# Shaping a minibinder against a bacterial nucleotidyl transferase domain

A glutamine on one of the target's helices offers hydrogen bonds and a surface for several binder side chains to lean on. The target is a bacterial polymerase nucleotidyl transferase domain-containing protein, and its partner is a 94-residue minibinder. All structures and outcomes here are computed predictions about the interface, not measurements.

Target sequence: MPALDPTRLHLPARHLHTLRALLRQHVPRAEVWAYGSRVTGGAHEGSDLDLVLRDPDDPTRDVEGWGELQEALQASPLPMLVDVHLWSRLPEAFHRRIEAGYVVMQHGEGAATARE

Starting binder: SRRELLRRLGRVADAAFRSSEAAEAVVRAYGLSDHEQRKFRGIVEARREAVRAGGRDGRKAAEVPRRKAINFLERHYRRATPSQQRAVMRLADQ

A model of the two together, with the target as the first chain:
């Protein structure tokens, strides 16, 4: 399924900026998708933010930096719980559920950019 | 270390999955609000449902709510008072 328009993500701009900064800092090489109620509807201000991390070169490979990202999110001023999962560790049925409605938060570009 | 914390919180989560009494002990230890209690109990139920499905698919699917439970427990731990932190750590030692 193709990604939904990023404007479908129900998340205040301030929190989106904080989130994107943490993603770039800790998992710059990862493709990051948001899914769940904040994307498909039914979310409220207290709803969890559901994220999945993917290696853009090999989706079966665990994304490096997941632990550091989790620690940073837990320490951040974001008011909602952010649930981060590894695509490589999810069962096929969950992949299909996520693929049915997601937005791309980060494309995971440029090993050279991340190293520079 | 965070690794050590997560290992201990994993034991707390696992106990809560096995026992309603253990799940309620978490609620009391953190002093969870009604909303937080419903969220935690929902995660516990999701784990139990996945395990009841059985087999490789059930065990793999059960890892999702287990990770959610540990994430929930860590968030509350980082924001807990020292007394609440000690109470939760006592649960990990049971």
């Amino acid at each position: 399924m193709p990604a939904l328009d990023p404007t479908r993500l129900h998340l205040p701009a301030r929190h989106l900026h904080t989130l994107r900064a943490l993603l770039r800092q800790h998992v710059p090489r990862a493709e990051v998708w948001a899914y769940g109620s904040r994307v498909t509807g039914g979310a409220h201000e207290g709803s969890d933010l559901d994220l999945v991390l993917r290696d853009p070169d090999d989706p079966t490979r665990d994304v490096e930096g997941w632990g550091e990202l989790q620690e940073a999110l837990q320490a951040s001023p974001l008011p909602m719980l952010v649930d981060v999962h590894l695509w490589s560790r999810l069962p096929e049925a969950f992949h299909r559920r996520i693929e049915a409605g997601y937005v791309v938060m980060q494309h995971g570009e440029g090993a050279a950019t991340a190293r520079e | 270390s965070r690794r050590e914390l997560l290992r201990r919180l994993g034991r707390v989560a696992d106990a809560a999955f096995r026992s309603s009494e253990a799940a309620e002990a978490v609620v009391r230890a953190y002093g969870l609000s009604d909303h937080e209690q419903r969220k935690f109990r929902g995660i516990v139920e999701a784990r139990r449902e996945a395990v009841r499905a059985g087999g490789r698919d059930g065990r793999k699917a059960a890892e999702v709510p287990r990770r959610k439970a540990i994430n929930f427990l860590e968030r509350h731990y980082r924001r807990a008072t020292p007394s609440q932190q000690r109470a939760v750590m006592r649960l990990a030692d049971q």

The binder's fourth helix runs past that glutamine, Gln74, and spans the target from Leu81 to Pro91 and Phe94. Each candidate is compared with the working design, the best so far.

## 1. p.Arg75Phe

The binder's Arg75, on helix 4, hydrogen-bonds to the backbone of target Leu78 and Pro79 and rests against Leu81. What p.Arg75Phe produces is much weaker predicted binding. No reliable binding arrangement emerges; the ring cannot make those bonds, though that may be only part of the reason.

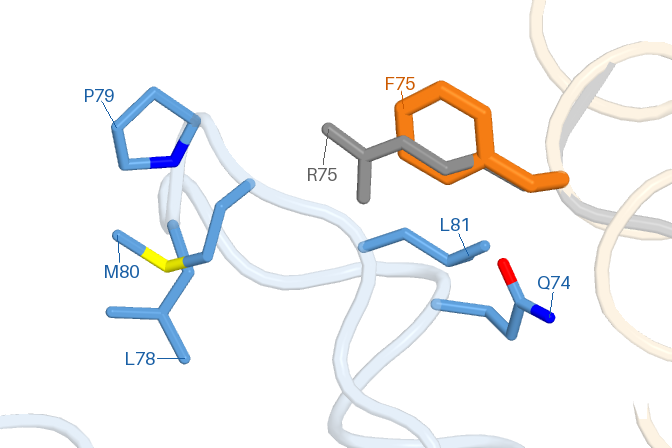
Close-up of p.Arg75Phe, old side chain gray and new orange, with target Leu78, Pro79 and Leu81 in blue. Only one of the repeated predictions is pictured each time, with dashes for its possible hydrogen bonds; the text counts only contacts that most of the models share.

## 2. p.Arg2Tyr and p.Arg67Trp

Binder Arg2, on helix 1, contacts target Glu71 and the Gly67 backbone, while binder Arg67, on helix 4, grazes target Trp66, His85 and Arg89. This variant's predicted engagement fades sharply. The complex becomes uncertain, and neither aromatic replacement can be blamed individually.

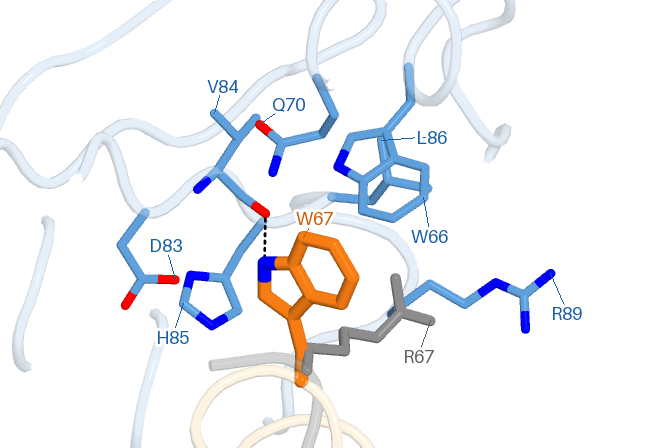
The p.Arg67Trp site with target Trp66, His85 and Arg89.

## 3. p.Lys39Gly and p.Glu74Thr

From helix 3, binder Lys39 forms a salt bridge with target Asp48; binder Glu74 leans on target Gln74. The computed verdict is an impaired binder. Its placement is unclear. Glycine cannot keep the bridge, but threonine, a poor helix former, may also contribute.

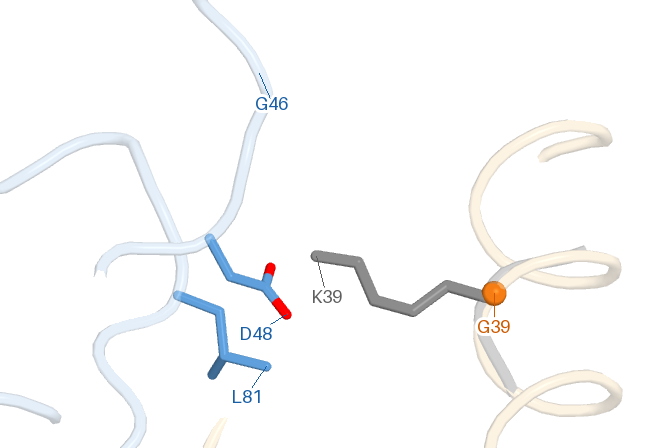
The p.Lys39Gly site with target Gly46, Asp48 and Leu81.

## 4. p.Arg75Trp

Tryptophan replaces binder Arg75, the hydrogen-bond donor to target Leu78 and Pro79. With p.Arg75Trp installed, the binder is expected to prove far inferior. It finds no dependable fit, suggesting that this background accommodates a ring here poorly.

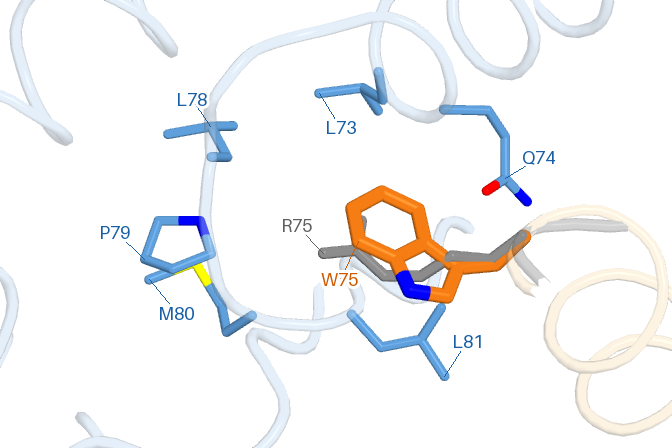
View of p.Arg75Trp beside target Leu78, Pro79, Met80 and Leu81.

## 5. p.Lys60His

Binder Lys60, early in helix 4, lies against target Pro91. This substitution produces much weaker modelled binding. The new contacts cannot be trusted, but a short, stiff histidine may fail to cover proline as lysine's flexible chain does.

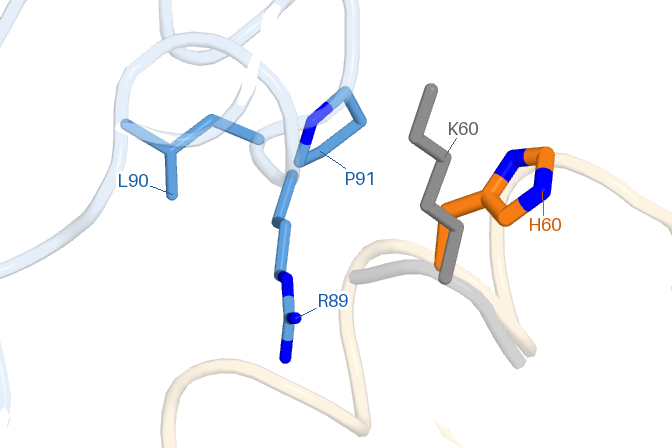
View of p.Lys60His beside target Arg89, Leu90 and Pro91.

## 6. p.Arg67Ser and p.Arg75Phe

In the still unchanged binder, Arg67 skims target Trp66, His85 and Arg89, and Arg75 bonds to the target backbone. The variant's predicted engagement intensifies greatly, and it becomes the working design.

Phe75 settles against target Met80 and Leu81, its backbone bonding to Gln74. Ser67 just brushes target His85, and binder Lys68 loses its salt bridge to target Asp50. Only the serine separates this candidate from the first, so it accounts for the reversal, although its effect without Phe75 is untested. Perhaps removing a bulky cation near target Arg89 lets the helix seat the ring.

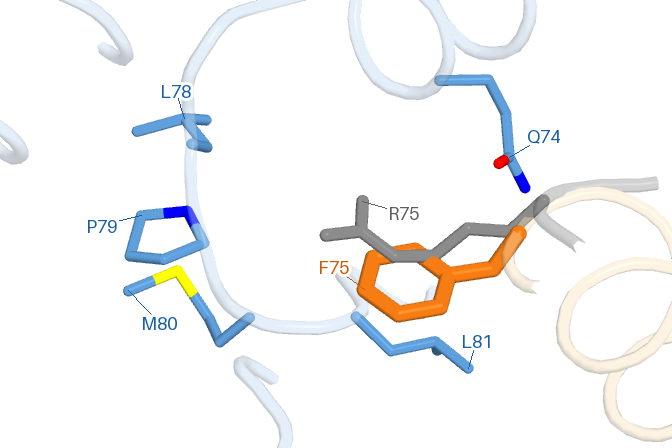
Close-up of p.Arg75Phe with target Gln74, Met80 and Leu81.

## 7. p.Arg78Lys and p.Arg79His

Late in helix 4, binder Arg78 rests on target Gln74, and binder Arg79 lightly contacts target Gln74, Ser76 and Leu78. The predicted verdict is a severely impaired binder. No convincing complex forms; arginine's reach may matter at either position.

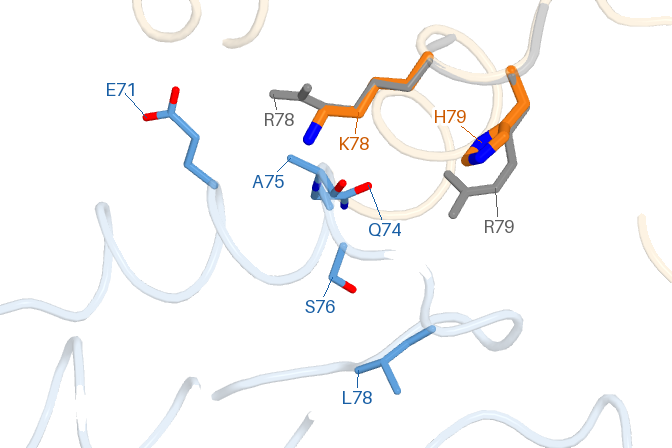
The p.Arg78Lys and p.Arg79His sites with target Gln74, Ser76 and Leu78.

## 8. p.Arg2Ala and p.Ala61Met

Binder Arg2 lies against target Glu71, while Ala61, on helix 4, scarcely reaches target Pro91. With both substitutions installed, the binder is expected to prove about equivalent, and neither is kept. Met61 covers target Pro91 and Phe94, whereas Ala2 has no lasting contact. A gain may cancel a loss, or both may matter little.

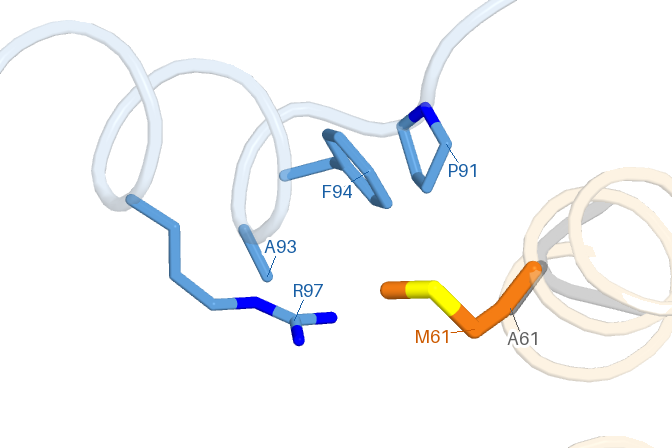
View of p.Ala61Met beside target Pro91 and Phe94.

## 9. p.Pro65Tyr

Binder Pro65 sits within helix 4 without a consistent target partner. What p.Pro65Tyr produces is tighter predicted binding, and it is carried forward. Tyr65 meets target Phe94, while binder Asp57 and Val64 gain contacts with target Pro91 and Leu90, respectively. Aromatic packing probably helps, as may replacing a proline that interrupts helical hydrogen bonding.

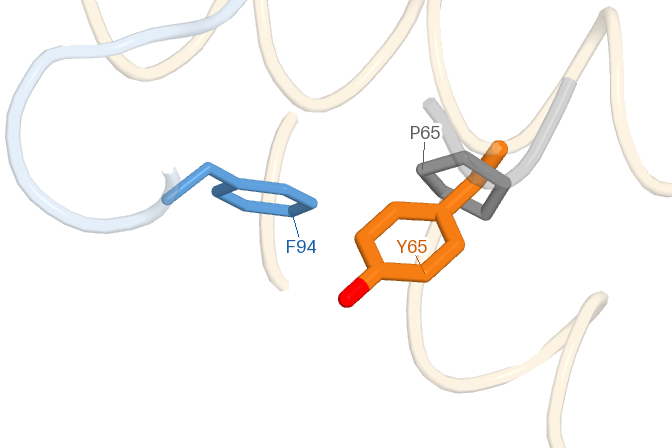
Close-up of p.Pro65Tyr with target Phe94.

## 10. p.Lys39Met

Binder Lys39 both lies against target Asp48 and pairs with its charge. The methionine variant's modelled engagement fades steeply. Its position on the target is unresolved. Methionine is similar in size but neutral, which points to the charge as important.

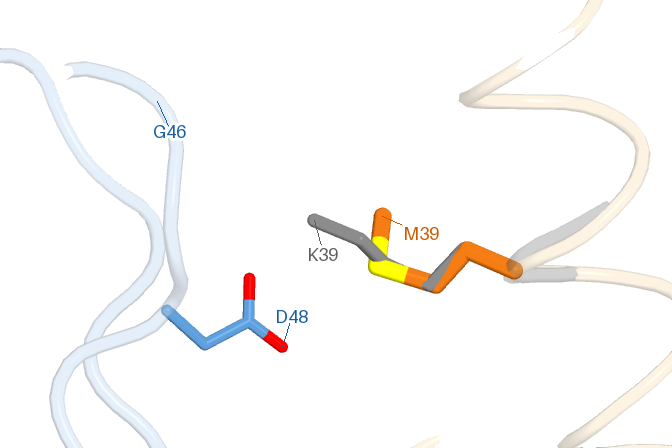
The p.Lys39Met site with target Gly46 and Asp48.

## 11. p.Asn71Ser and p.Arg78Lys

Binder Asn71, on helix 4, hydrogen-bonds to target Gln74, Asp83 and the Val82 backbone; binder Arg78 also touches Gln74. The computed verdict is a badly impaired binder, with no settled geometry. Serine is probably too short for that network, though p.Arg78Lys, shared with candidate 7, could also be responsible.

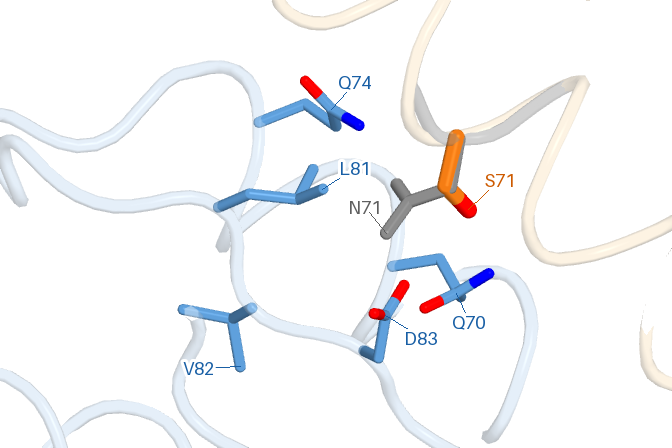
View of p.Asn71Ser beside target Gln74, Val82 and Asp83.

## 12. p.Lys39Gln

Glutamine replaces binder Lys39, the partner of target Asp48. With p.Lys39Gln installed, the binder is predicted to prove far inferior. It cannot be placed reliably, and a neutral hydrogen-bond donor seems a poor stand-in for the salt bridge.

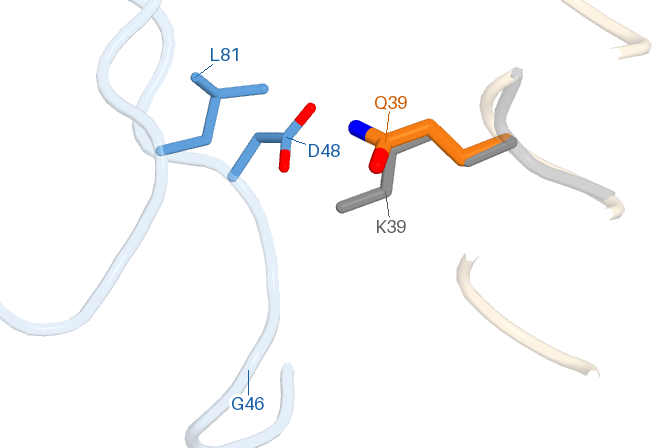
Close-up of p.Lys39Gln with target Gly46, Asp48 and Leu81.

## 13. p.Asn71Arg and p.Phe75Trp

Binder Asn71 links target Gln74, Val82 and Asp83, while binder Phe75 covers target Pro79, Met80 and Leu81. Together the substitutions produce much weaker predicted binding.

Arg71 forms a salt bridge with target Asp83 and a hydrogen bond with His85, but loses asparagine's side-chain bonds to Gln74 and Val82. Trp75 trades target Pro79 for packing against Gln74. Binder Lys68 leaves target His85, binder Arg79 switches from target Leu78 to Gln74, and binder His35 meets target His44. Either larger side chain may be displacing the helix.

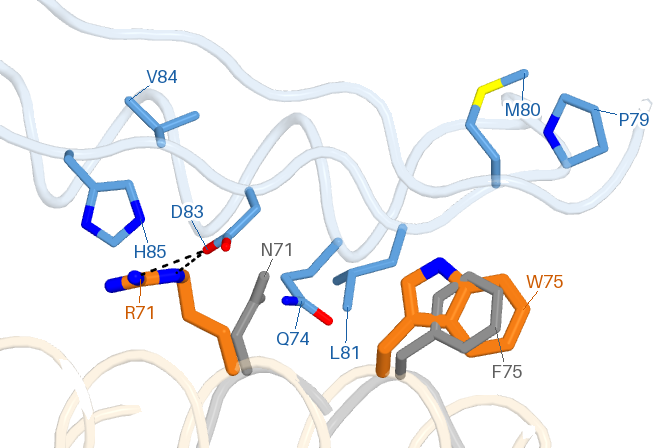
The p.Asn71Arg and p.Phe75Trp sites with target Gln74, Leu81, Asp83 and His85.

## 14. p.Lys39Arg

Binder Lys39, nestled against target Asp48, is exchanged for another cation. The variant's predicted engagement fades drastically. Arg39 retains the salt bridge but loses the close packing, so lysine's shape appears to matter alongside its charge.

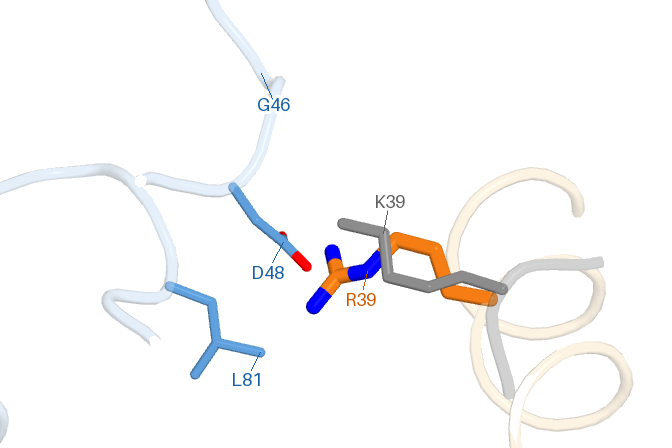
View of p.Lys39Arg beside target Gly46, Asp48 and Leu81.

## 15. p.Asp57Val

Binder Asp57, near the beginning of helix 4, touches target Pro91. The modelled verdict is a heavily impaired binder. There is no trustworthy complex to explain why, though aspartate often stabilizes a helix's first turn and branched valine may not.

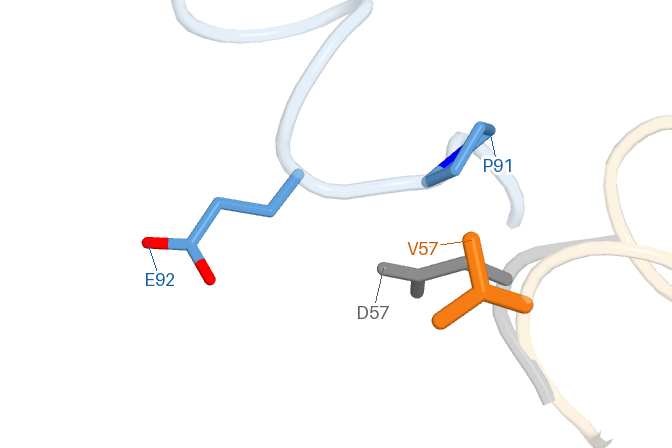
Close-up of p.Asp57Val with target Pro91 and Glu92.

## 16. p.His35Asp

Binder His35, on helix 3, makes glancing contact with target His44. With p.His35Asp installed, the binder is expected to prove superior, and it becomes the working design. Asp35 has no regular target partner. Binder Ala61 gains target Phe94, while binder Val64 loses target Leu90. These contacts do not readily explain the improvement.

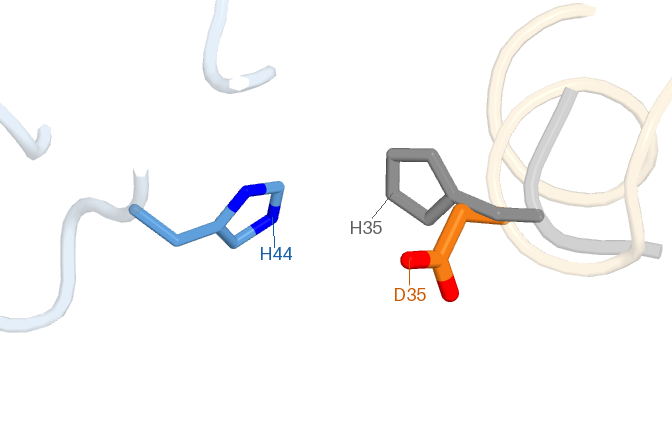
The p.His35Asp site with target His44.

## 17. p.Arg79His

Binder Arg79 now hydrogen-bonds to the backbone of target Leu78. What p.Arg79His produces is essentially unaltered predicted binding, and it is not retained. His79 makes no persistent contact, and binder Arg2 loses its salt bridge to target Glu71. Both interactions look dispensable, which casts suspicion on p.Arg78Lys in candidate 7, although the background differs.

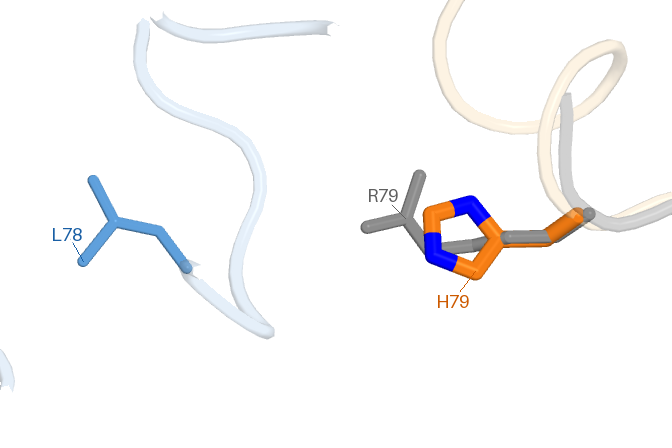
View of p.Arg79His beside target Leu78.

## 18. p.Gly42Ala

Binder Gly42, on helix 3, has no stable contact with the target. The alanine variant's predicted engagement remains about steady, so glycine stays. Ala42 likewise finds no partner, probably explaining the indifference, and the binder's Arg2 salt bridge again disappears without evident cost.

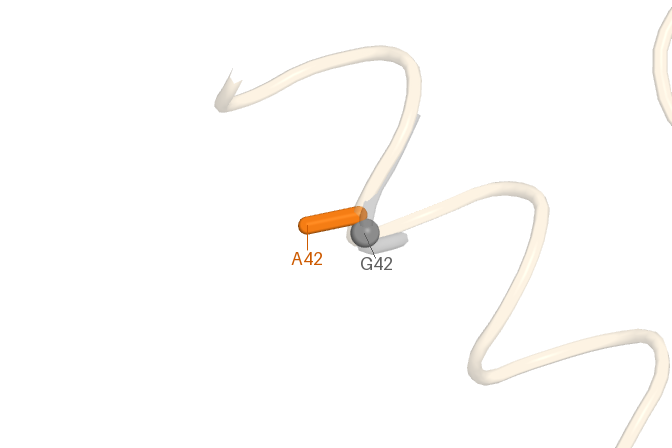
Close-up of p.Gly42Ala, with no target residue near enough to draw.

## 19. p.Asp35Leu

Binder Asp35 holds no target residue consistently. The computed verdict on leucine is a roughly equivalent binder, and aspartate stays. Leu35 only grazes target His44, and the Arg2 bridge from the binder lapses again. Since leucine serves about as well, candidate 16 probably owes more to removing histidine than to adding negative charge.

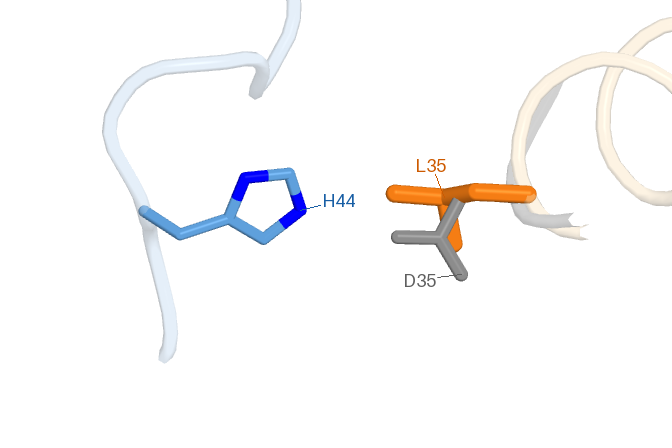
The p.Asp35Leu site with target His44.

## What the target wants

The best design is candidate 16, carrying p.His35Asp, p.Pro65Tyr, p.Arg67Ser and p.Arg75Phe. Its interface is confidently modelled, and its predicted binding is far better than the start's.

Final binder: SRRELLRRLGRVADAAFRSSEAAEAVVRAYGLSDDEQRKFRGIVEARREAVRAGGRDGRKAAEVYRSKAINFLEFHYRRATPSQQRAVMRLADQ

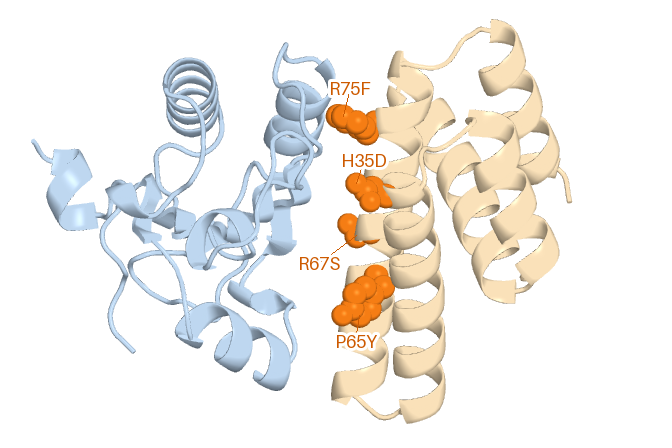
The whole final complex, target pale blue and binder pale orange, with side chains changed from the start as orange spheres.

The predictions favor a binder whose fourth helix carries aromatic residues on either side of a polar center. Tyr65 meets target Phe94, and Phe75 covers target Pro79, Met80 and Leu81, with small Ser67 accompanying it. Between them, binder Asn71 bonds to target Gln74, Val82 and Asp83, and binder Lys68 pairs with Asp83. From helix 3, lysine at 39 is the preferred partner for target Asp48.

They also favor keeping binder Asp57 and Lys60 against target Pro91 and, less certainly, binder Arg78 against target Gln74. Binder positions 2, 42 and 79 appear tolerant of the alanine or histidine tried there. The predictions argue against proline at 65, histidine at 35, a ring at 75 while Arg67 remains, enlarging 71 and 75 together, and replacing Lys39, even with arginine.